How can an antibody hold a surface where greasy side chains sit among lysines and arginines, with few acidic groups to grip? That is the problem posed by this thioredoxin family protein from an unclassified cyanobacterium. The binder needs nonpolar groups for the oily patches, acidic groups for the basic ones, and no stranded charges.

Target: MSANKVEIIGIKSQKNCQLIENLRAAIAKLKIKAEVSQVTDPSEIAKRGSLSTPAVVVNGEVFSTGKVIDSEQIEKLLVRFPKLLIG

The parent sequence is an antibody Fv, numbered sequentially along each chain.

Starting heavy and light chains: VH: QVQLQQSGPGLVKPSQTLSLTCTVAGGSLSEDNLNASWIRQPAGKGLEWIGRIDYRGITYYNPSLKSRVTISVDTSKNQFSLRLSSVTAEDTAVYYCARKEPRRGRFPGIMDVWGKGTTVTVSS VL: AIRMTQSPSSLSASVGDRVTITCQASQDIIDQLNWYQQKPGKAPKLLIYVAQNLQTGVPSRFSGSGFGTDFTFTISSLQPEDIATYYCQQVDEESITFGQGTKLEIK

In silico complex, binder last:
């Protein structure tokens, strides 16, 4: 897989911006190839079901919901599932 | 609603191989949405995870059982199976299959669909 | 492997009481912890996933919290139908571990 697919789901907010910054920092530190996209449109968010936002989805698996976790915490999460990052 | 239908013998002799199957009903088991687990519970005791197969088909086993356990999938039959070799009386338990619903955005390692359980007794 | 220690192992409470069960992981699991309810003779049922998220159809009196190694499961007002054994469960890539369970009874 050429790049991991990472989605950040939630209406634009200060919390979303903080989570995106934390996620990008963790991805860069771990040297992960990732294509990061945002799902901010309310109708598109609703199609993802009953996720608590902001949410982080990596390669189709939900990593985090309903909270803003810092970059160190994201790093620990990403290393617990190393084969998920390979795809 | 998706259901898990368990089948397999309830009585197994020591040193033999326990074989159980779990059939997905009301949904499908395909090569890109696997996600299945086996769990057991001796009478009056807690839950012990045996192993799982993730959405990609990669298997993971409890280290204490790893040398004796195999989990396999047959997508054409909508089934996943457990084989536990060289059983002893200590393997007597209720065996459950469980699954993460194959839906986009589901969390790794949750088990939100469970079979009803199969009581397995290992005795001579 | 990650060890999960659940407290208490058994608990007796009255209808309407606030019930708290704790689960401690032997190492940092961030928020990767689920809670299950098992009624006698039945398969376990998922109640709480990823520390704090309520599964669809689960009453709001159930809640979860925690991060890192220490996690709490709470029933805000105990109901008679909540008699069950409760299990925490952690997950990482290679393994799943359950706590030893907490048997909840009504006084």
């Amino acid at each position: 897989m050429s790049a991991n697919k990472v989605e950040i789901i939630g209406i634009k907010s200060q919390k979303n911006c903080q989570l995106i910054e934390n996620l990008r920092a963790a991805i860069a530190k771990l040297k992960i190839k990732a294509e990061v996209s945002q799902v901010t449109d309310p109708s598109e968010i609703a199609k993802r079901g009953s996720l608590s936002t902001p949410a982080v989805v990596v390669n189709g698996e939900v990593f985090s919901t309903g909270k803003v976790i810092d970059s160190e915490q994201i790093e620990k999460l990403l290393v617990r599932f190393p084969k998920l990052l390979i795809g | 609603q998706v259901q898990l239908q368990q089948s397999g013998p309830g009585l197994v002799k020591p040193s033999q191989t326990l074989s159980l199957t779990c059939t997905v009903a009301g949904g499908s088991l395909s090569e890109d949405n696997l996600n299945a687990s086996w769990i057991r519970q001796p009478a009056g005791k807690g839950l012990e995870w045996i192993g799982r197969i993730d959405y990609r088909g990669i298997t993971y086993y409890n280290p204490s059982l790893k040398s004796r356990v195999t989990i396999s999938v047959d997508t054409s039959k909508n089934q996943f199976s457990l084989r536990l070799s060289s059983v002893t009386a200590e393997d007597t338990a209720v065996y459950y299959c469980a699954r993460k619903e194959p839906r986009r955005g589901r969390f790794p390692g949750i088990m939100d669909v469970w079979g009803k359980g199969t009581t397995v007794t290992v005795s001579s | 492997a990650i060890r999960m220690t659940q407290s208490p192992s058994s608990l007796s409470a009255s209808v309407g009481d606030r019930v708290t069960i704790t689960c401690q992981a032997s190492q940092d699991i961030i928020d990767q912890l689920n809670w299950y309810q098992q009624k006698p003779g039945k398969a376990p049922k998922l109640l709480i996933y990823v520390a704090q998220n309520l599964q669809t159809g689960v009453p709001s009196r159930f809640s979860g919290s925690g991060f890192g190694t220490d996690f709490t499961f709470t029933i805000s007002s105990l109901q008679p139908e909540d008699i069950a054994t409760y299990y925490c469960q952690q997950v990482d890539e290679e393994s799943i571990t359950f706590g030893q369970g907490t048997k909840l009874e009504i006084k």

On the target, the site combines helix residues Gln73, Lys76, Leu77 and Arg80, strand residues Val57, Glu61, Val62, Phe63 and Thr65, and nearby loops that include Lys67 and Phe81 to Lys83. In the starting model, heavy Phe107 and Pro108 cover nonpolar surface, heavy Lys100 pairs with target Glu61, and light Asp28 and Asp31 pair with target Lys76 and Lys67. No laboratory has tested any of this: the structures are computed, and each effect is called from how favorably a structure prediction model rates the interface.

What happens when light CDR-L3 takes p.Val91Tyr? The substitution is predicted to be deleterious, and the parent sequence stays. Val91 offers its backbone to target Arg80 in a hydrogen bond; with Tyr91 the model settles on no reliable placement. Tyrosine is much larger than valine, so crowding is a plausible cause.

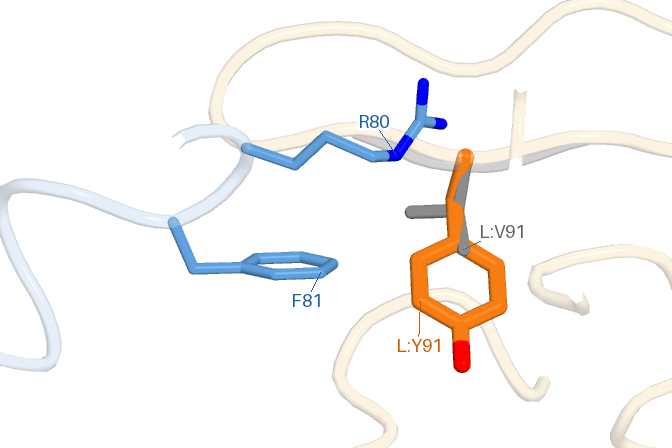
Light p.Val91Tyr modelled on the earlier pose, with the old side chain gray, the new one orange, and target Arg80 and Phe81 blue. The close-ups each come from a single predicted structure, whose polar contacts are dashed; the text counts only contacts that most of the models share.

Does the same change fare differently beside a new aromatic in CDR-H3, as heavy p.Gly109Phe/light p.Val91Tyr? This pair is also computed to be unfavorable, and neither substitution is kept. Gly109 has no steady target contact to lose, while Val91 has its backbone bond to target Arg80. The variant again lacks a trustworthy pose. Tyr91 is present in both failures, but this trial cannot say what Phe109 does alone.

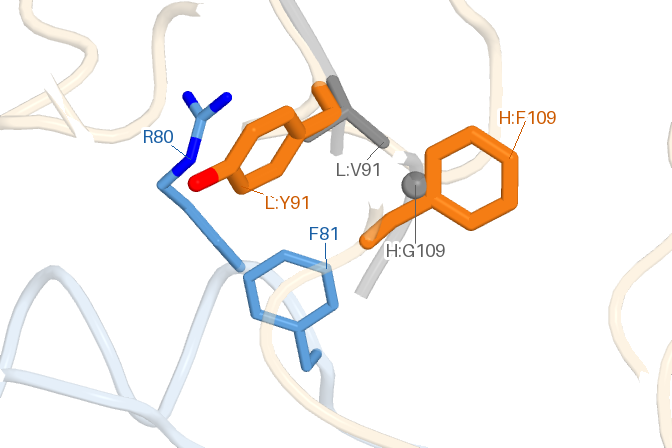
Heavy p.Gly109Phe and light p.Val91Tyr modelled on the earlier pose, near target Arg80 and Phe81.

Can two residues at the edge of the interface be exchanged, with heavy p.Tyr60Leu in CDR-H2 and light p.Asp92Gln in CDR-L3? Together they are predicted to be deleterious, so the parent sequence is unchanged. Tyr60 only grazes target Lys83, and Asp92 makes slight contact with target Arg80 and Phe81. Contacts this light do not explain the loss, and the pair cannot be separated.

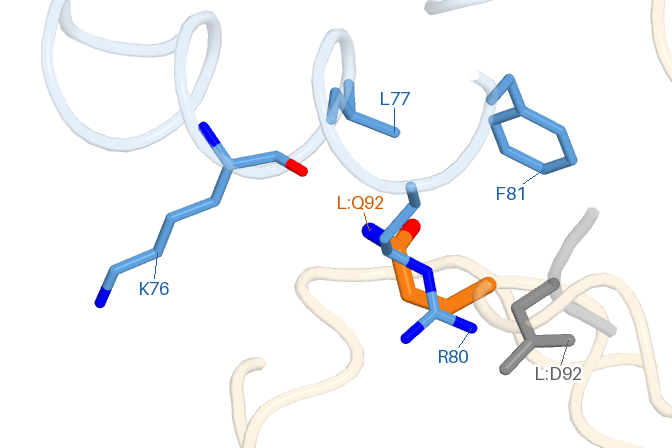
Light p.Asp92Gln modelled on the earlier pose, with target Lys76, Leu77, Arg80 and Phe81.

What follows from heavy p.Gly105Gln/light p.Glu94Asp, one change in each third CDR? The pair is predicted to be beneficial and becomes the parent sequence. Gly105 gives up a backbone-to-backbone hydrogen bond with target Gly60, and Gln105 gains only light contact with target Glu61 and Val62. Position 94 has no steady contact before or after. The whole pose moves, however: heavy Tyr55 leaves target Glu61 for Pro82 and Lys83, while the Lys100 pairing with Glu61 disappears. The gain may come from this new arrangement, and the credit stays shared.

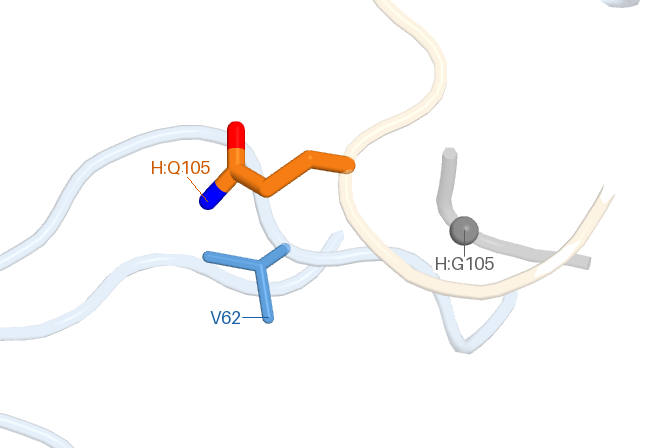
Heavy p.Gly105Gln, with the old binder placed on the new pose, near target Val62.

With that pose in place, does light p.Asp92Ser matter? It is predicted to be neutral, and the parent sequence keeps Asp92. Both residues merely brush target Arg80. The acidic charge seems to contribute little here, despite its basic neighbor.

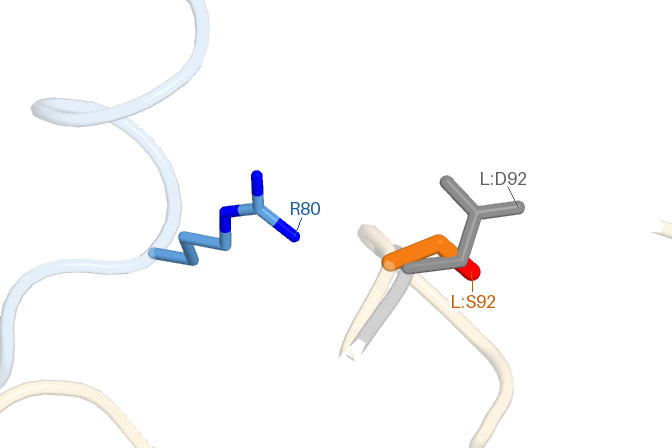
Light p.Asp92Ser beside target Arg80.

How does the light chain tolerate p.Ile30Gln in CDR-L1 joined to p.Asp92Thr in CDR-L3? Very poorly: the combination is computed to be strongly unfavorable and is set aside. Ile30 lies against target Gln73 and Leu77, whereas Asp92 has only a slight contact with Arg80. No dependable pose emerges for the variant. A likely contributor is the polar glutamine replacing a greasy side chain next to Leu77, although Thr92 is not ruled out.

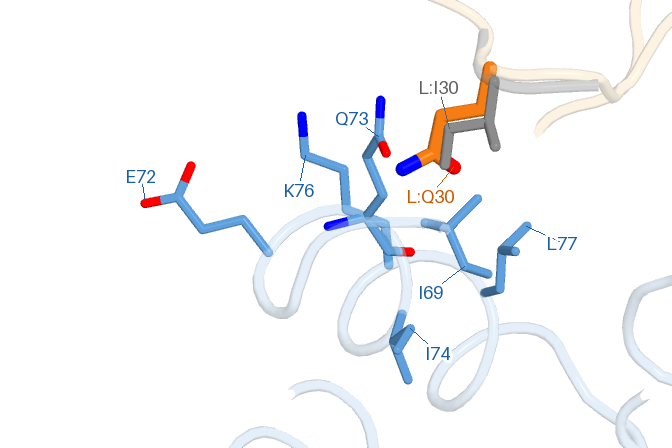
Light p.Ile30Gln modelled on the earlier pose, among target Ile69, Glu72, Gln73, Ile74, Lys76 and Leu77.

What if CDR-H3 loses a charge and an aromatic ring through heavy p.Arg103Gln/p.Phe107Ser? The double substitution is predicted to be deleterious, and the parent sequence remains. Arg103 touches target Glu61 only lightly, and Gln103 has no steady contact. Phe107 covers target Phe63, Leu77 and Phe81; the small, polar Ser107 merely skims Glu61 and Val62. The pose shifts and heavy Tyr55 loses its hold on Pro82 and Lys83. Lost nonpolar cover may be part of the cost, but the pair does not isolate it.

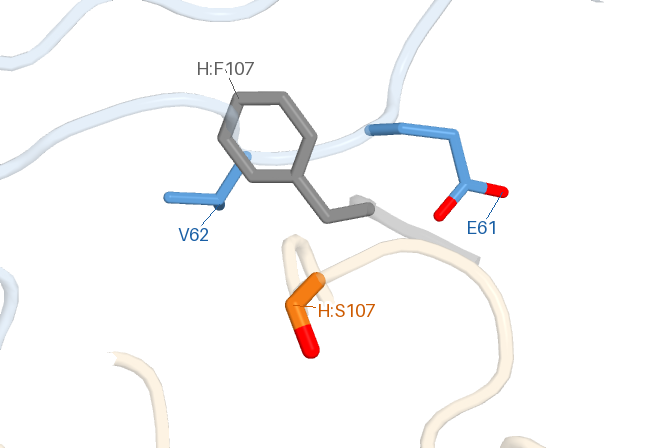
Heavy p.Phe107Ser, with the old binder placed on the new pose, near target Glu61 and Val62.

Are charge-preserving swaps safe, as in heavy p.Asp32Glu/p.Arg106Lys? Here they are not: the pair is predicted to be strongly deleterious and is not carried forward. Asp32 has a marginal contact with target Lys83, while Arg106 forms a salt bridge with Glu61 and also lies against Pro82. The variant yields no reliable pose. Lysine keeps arginine's positive charge but can form fewer hydrogen bonds, which may matter at position 106.

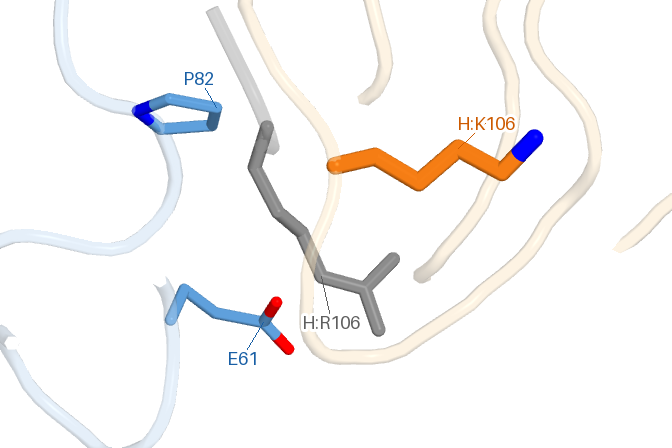
Heavy p.Arg106Lys modelled on the earlier pose, near target Glu61 and Pro82.

What does heavy p.Asp32Asn/p.Tyr55Lys do at the lysine-bearing edge of the target? It is computed to be strongly unfavorable, leaving the parent sequence as it was. Tyr55 rests on target Pro82 and Lys83 and its side chain hydrogen-bonds to the Lys83 backbone; Asp32 sits lightly by the same lysine. The model cannot place the variant with confidence. The likely problem is electrostatic: one substitution adds a positive charge near Lys83 and the other removes a negative one.

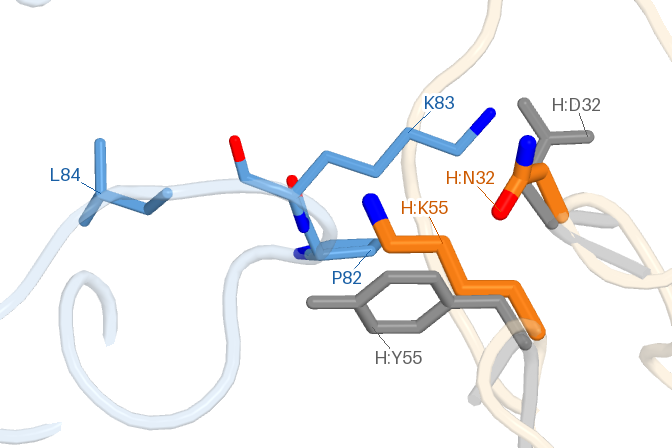
Heavy p.Asp32Asn and p.Tyr55Lys modelled on the earlier pose, near target Pro82, Lys83 and Leu84.

Can added bulk help when heavy p.Gly109Phe is joined to light p.Asp92Leu? Yes: the pair is predicted to be beneficial and becomes the parent sequence. Gly109 lacks a steady contact, but Phe109 lies against target Arg80 and Pro82. Asp92 barely meets Arg80, but Leu92 covers part of Lys76 and its backbone hydrogen-bonds to Arg80. The pose shifts again, restoring the Lys100–Glu61 salt bridge while heavy Phe107 leaves Phe63, Leu77 and Phe81. New nonpolar contact is a reasonable explanation, shared between the two substitutions.

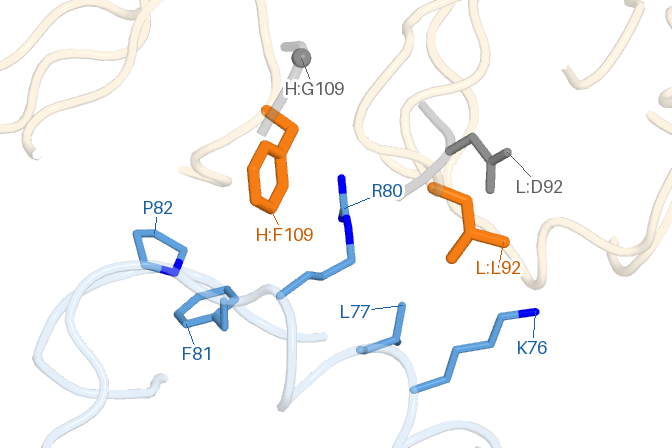
Heavy p.Gly109Phe and light p.Asp92Leu, with the old binder placed on the new pose, near target Lys76, Leu77, Arg80, Phe81 and Pro82.

Would light p.Asp31Arg/p.Leu92Met suit this new arrangement? It is predicted to be strongly deleterious, so the parent sequence stands. Asp31 lies against target Lys67, and Leu92 contacts Lys76 and Arg80; neither replacement has a reliable pose. Reversing the charge beside Lys67 probably causes repulsion, but the contribution of Met92 remains unknown.

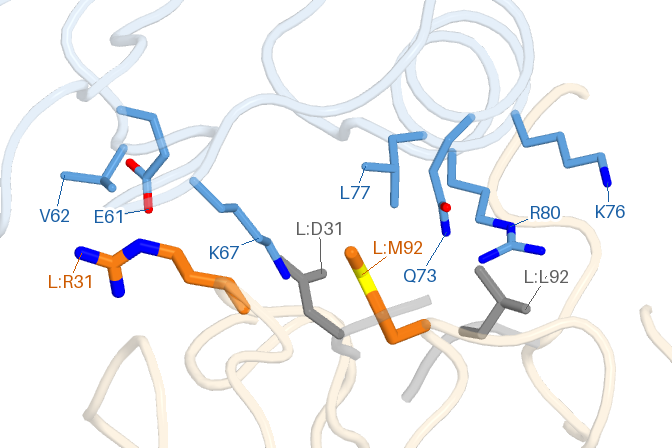
Light p.Asp31Arg and p.Leu92Met, with target Glu61, Val62, Lys67, Gln73, Lys76, Leu77 and Arg80.

What about light p.Asn53Lys in CDR-L2 together with p.Leu92Trp in CDR-L3? This combination too is computed to be strongly unfavorable and is dropped. Asn53 hydrogen-bonds to target Thr65, and Leu92 has the Lys76 and Arg80 contacts already described. The variant's placement is uncertain. Lysine's longer, charged side chain or tryptophan's greater bulk could disturb the fit, and the trial does not tell them apart.

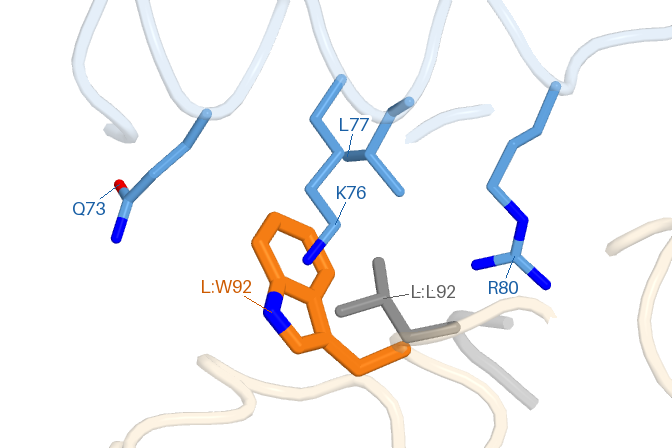
Light p.Leu92Trp, with target Gln73, Lys76, Leu77 and Arg80.

Does heavy p.Phe107Ser, now alone, remove something essential? It is predicted to be neutral, and the parent sequence retains Phe107. The ring's contact with target Val62 gives way to light contact with Glu61 and Val62. Phe109 loses Pro82 and Leu92 loses Lys76, while light Gln52 gains a hydrogen bond to Thr65 and heavy Asp32 gains a backbone one to Lys83. These gains and losses may roughly cancel.

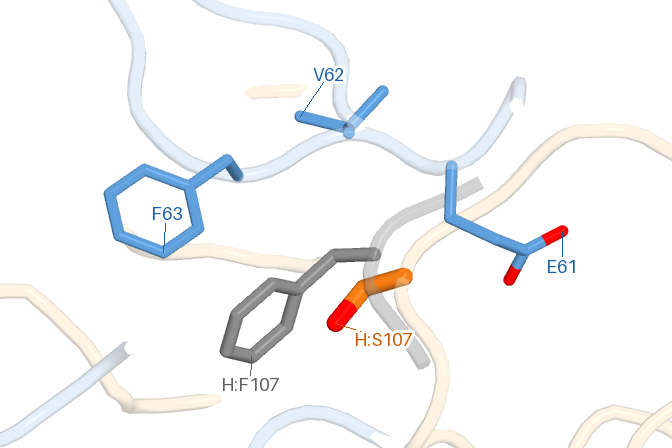
Heavy p.Phe107Ser near target Glu61, Val62 and Phe63.

Can a smaller polar residue serve in CDR-L2, as light p.Asn53Ser? It is predicted to be beneficial and enters the parent sequence. Ser53 keeps the hydrogen bond to target Thr65, and the neighboring Val50 gains a backbone hydrogen bond to Lys67, although Leu92 no longer contacts Lys76. Serine's smaller size may allow a closer fit without giving up polarity.

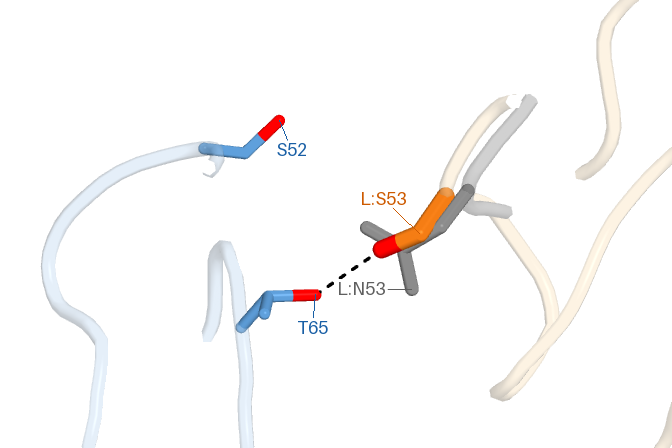
Light p.Asn53Ser near target Ser52 and Thr65.

Is another nonpolar residue an adequate stand-in at heavy p.Phe107Met? No, it is computed to be strongly unfavorable, and Phe107 stays. Phe107 contacts target Val62, whereas Met107 turns to Arg80 and Phe81. Gln105 loses its contacts with Gly60, and light Val50 loses its bond to Lys67. Since serine is neutral in the closely related earlier parent, lost greasiness cannot be the explanation; disruption of neighboring contacts fits better.

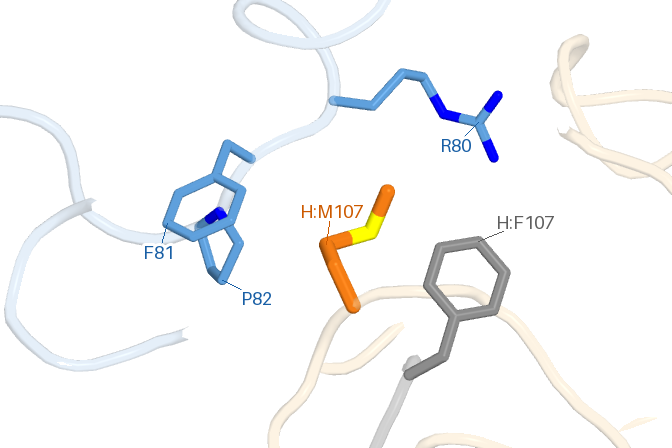
Heavy p.Phe107Met, with the old binder placed on the new pose, near target Arg80, Phe81 and Pro82.

What does heavy p.Gln105Gly reveal by restoring the starting residue at that position? It is predicted to be strongly deleterious, so Gln105 is retained. Gln105 lies against target Val57 and Gly60, and its side chain hydrogen-bonds to the Gly60 backbone; Gly105 only brushes Glu61. The Lys100–Glu61 salt bridge also goes. Glycine has no side chain to replace glutamine's contacts, the simplest reading of the loss.

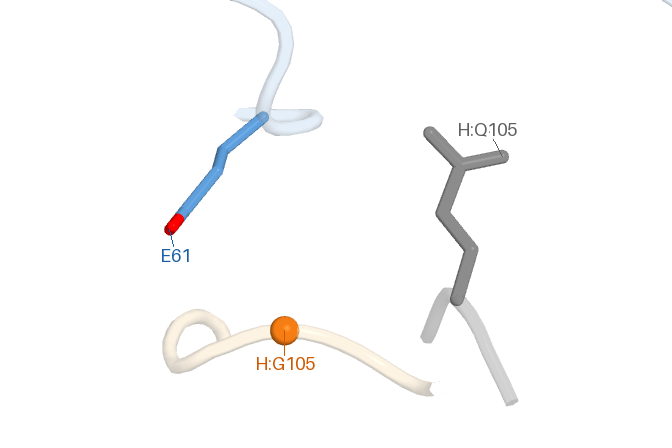
Heavy p.Gln105Gly, with the old binder placed on the new pose, near target Glu61.

Can the interface spare two charged groups, through heavy p.Arg106Leu/light p.Asp31Gly? The pair is predicted to be strongly deleterious, and the parent sequence is kept. Arg106 exchanges a backbone-to-backbone bond with target Val62 for contacts with Glu61 as Leu106. Asp31 loses its salt bridge with Lys67, since Gly31 has no steady contact. The pose shifts and Lys100 releases Glu61. Loss of the Asp31 charge is a likely contributor, not a proven sole cause.

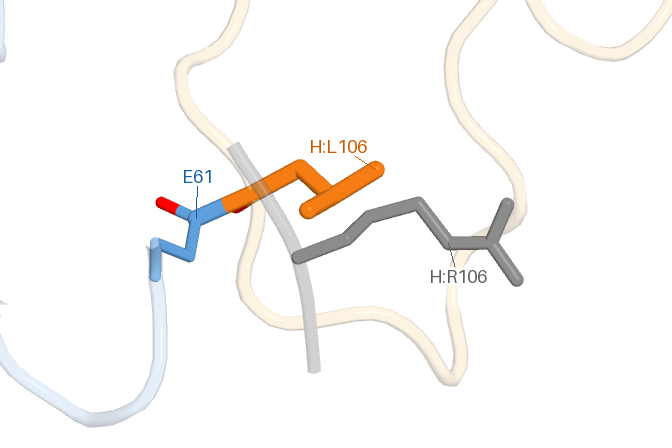
Heavy p.Arg106Leu, with the old binder placed on the new pose, near target Glu61.

The overall best is therefore the parent sequence carrying heavy p.Gly105Gln/p.Gly109Phe and light p.Asn53Ser/p.Asp92Leu/p.Glu94Asp. It is predicted to be far better than the start, with a confidently modelled interface.

Best heavy and light chains: VH: QVQLQQSGPGLVKPSQTLSLTCTVAGGSLSEDNLNASWIRQPAGKGLEWIGRIDYRGITYYNPSLKSRVTISVDTSKNQFSLRLSSVTAEDTAVYYCARKEPRRQRFPFIMDVWGKGTTVTVSS VL: AIRMTQSPSSLSASVGDRVTITCQASQDIIDQLNWYQQKPGKAPKLLIYVAQSLQTGVPSRFSGSGFGTDFTFTISSLQPEDIATYYCQQVLEDSITFGQGTKLEIK

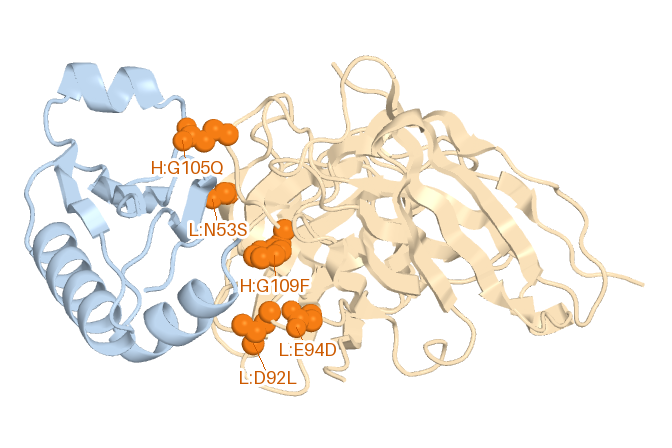
The whole complex, with the target pale blue, the binder pale orange, and side chains that differ from the start shown as orange spheres.

What does this target want from a binder? The predictions favor a heavy chain with glutamine at 105, whose side chain reaches Val57 and Gly60; this has the clearest support, because glycine alone undoes much of the gain. They also favor Tyr55 against Pro82 and Lys83, and arginine at 106, though both were tested only in pairs. Phe109 adds contact with Arg80 and Pro82, but its benefit arrives together with Leu92. At 107, phenylalanine is suitable, serine can be tolerated, and methionine is best avoided.

On the light chain, a small polar Ser53 suits Thr65, an acidic Asp31 suits Lys67, and a nonpolar Ile30 suits the surface around Leu77; the last two rest on paired trials. Val91 is better left alone than enlarged to tyrosine. At 92, leucine is the favored choice, while methionine and tryptophan appear only in failing pairs. Above all, the predictions caution against new positive charges near Lys67 or Lys83, and against assuming that a similar side chain will preserve the pose.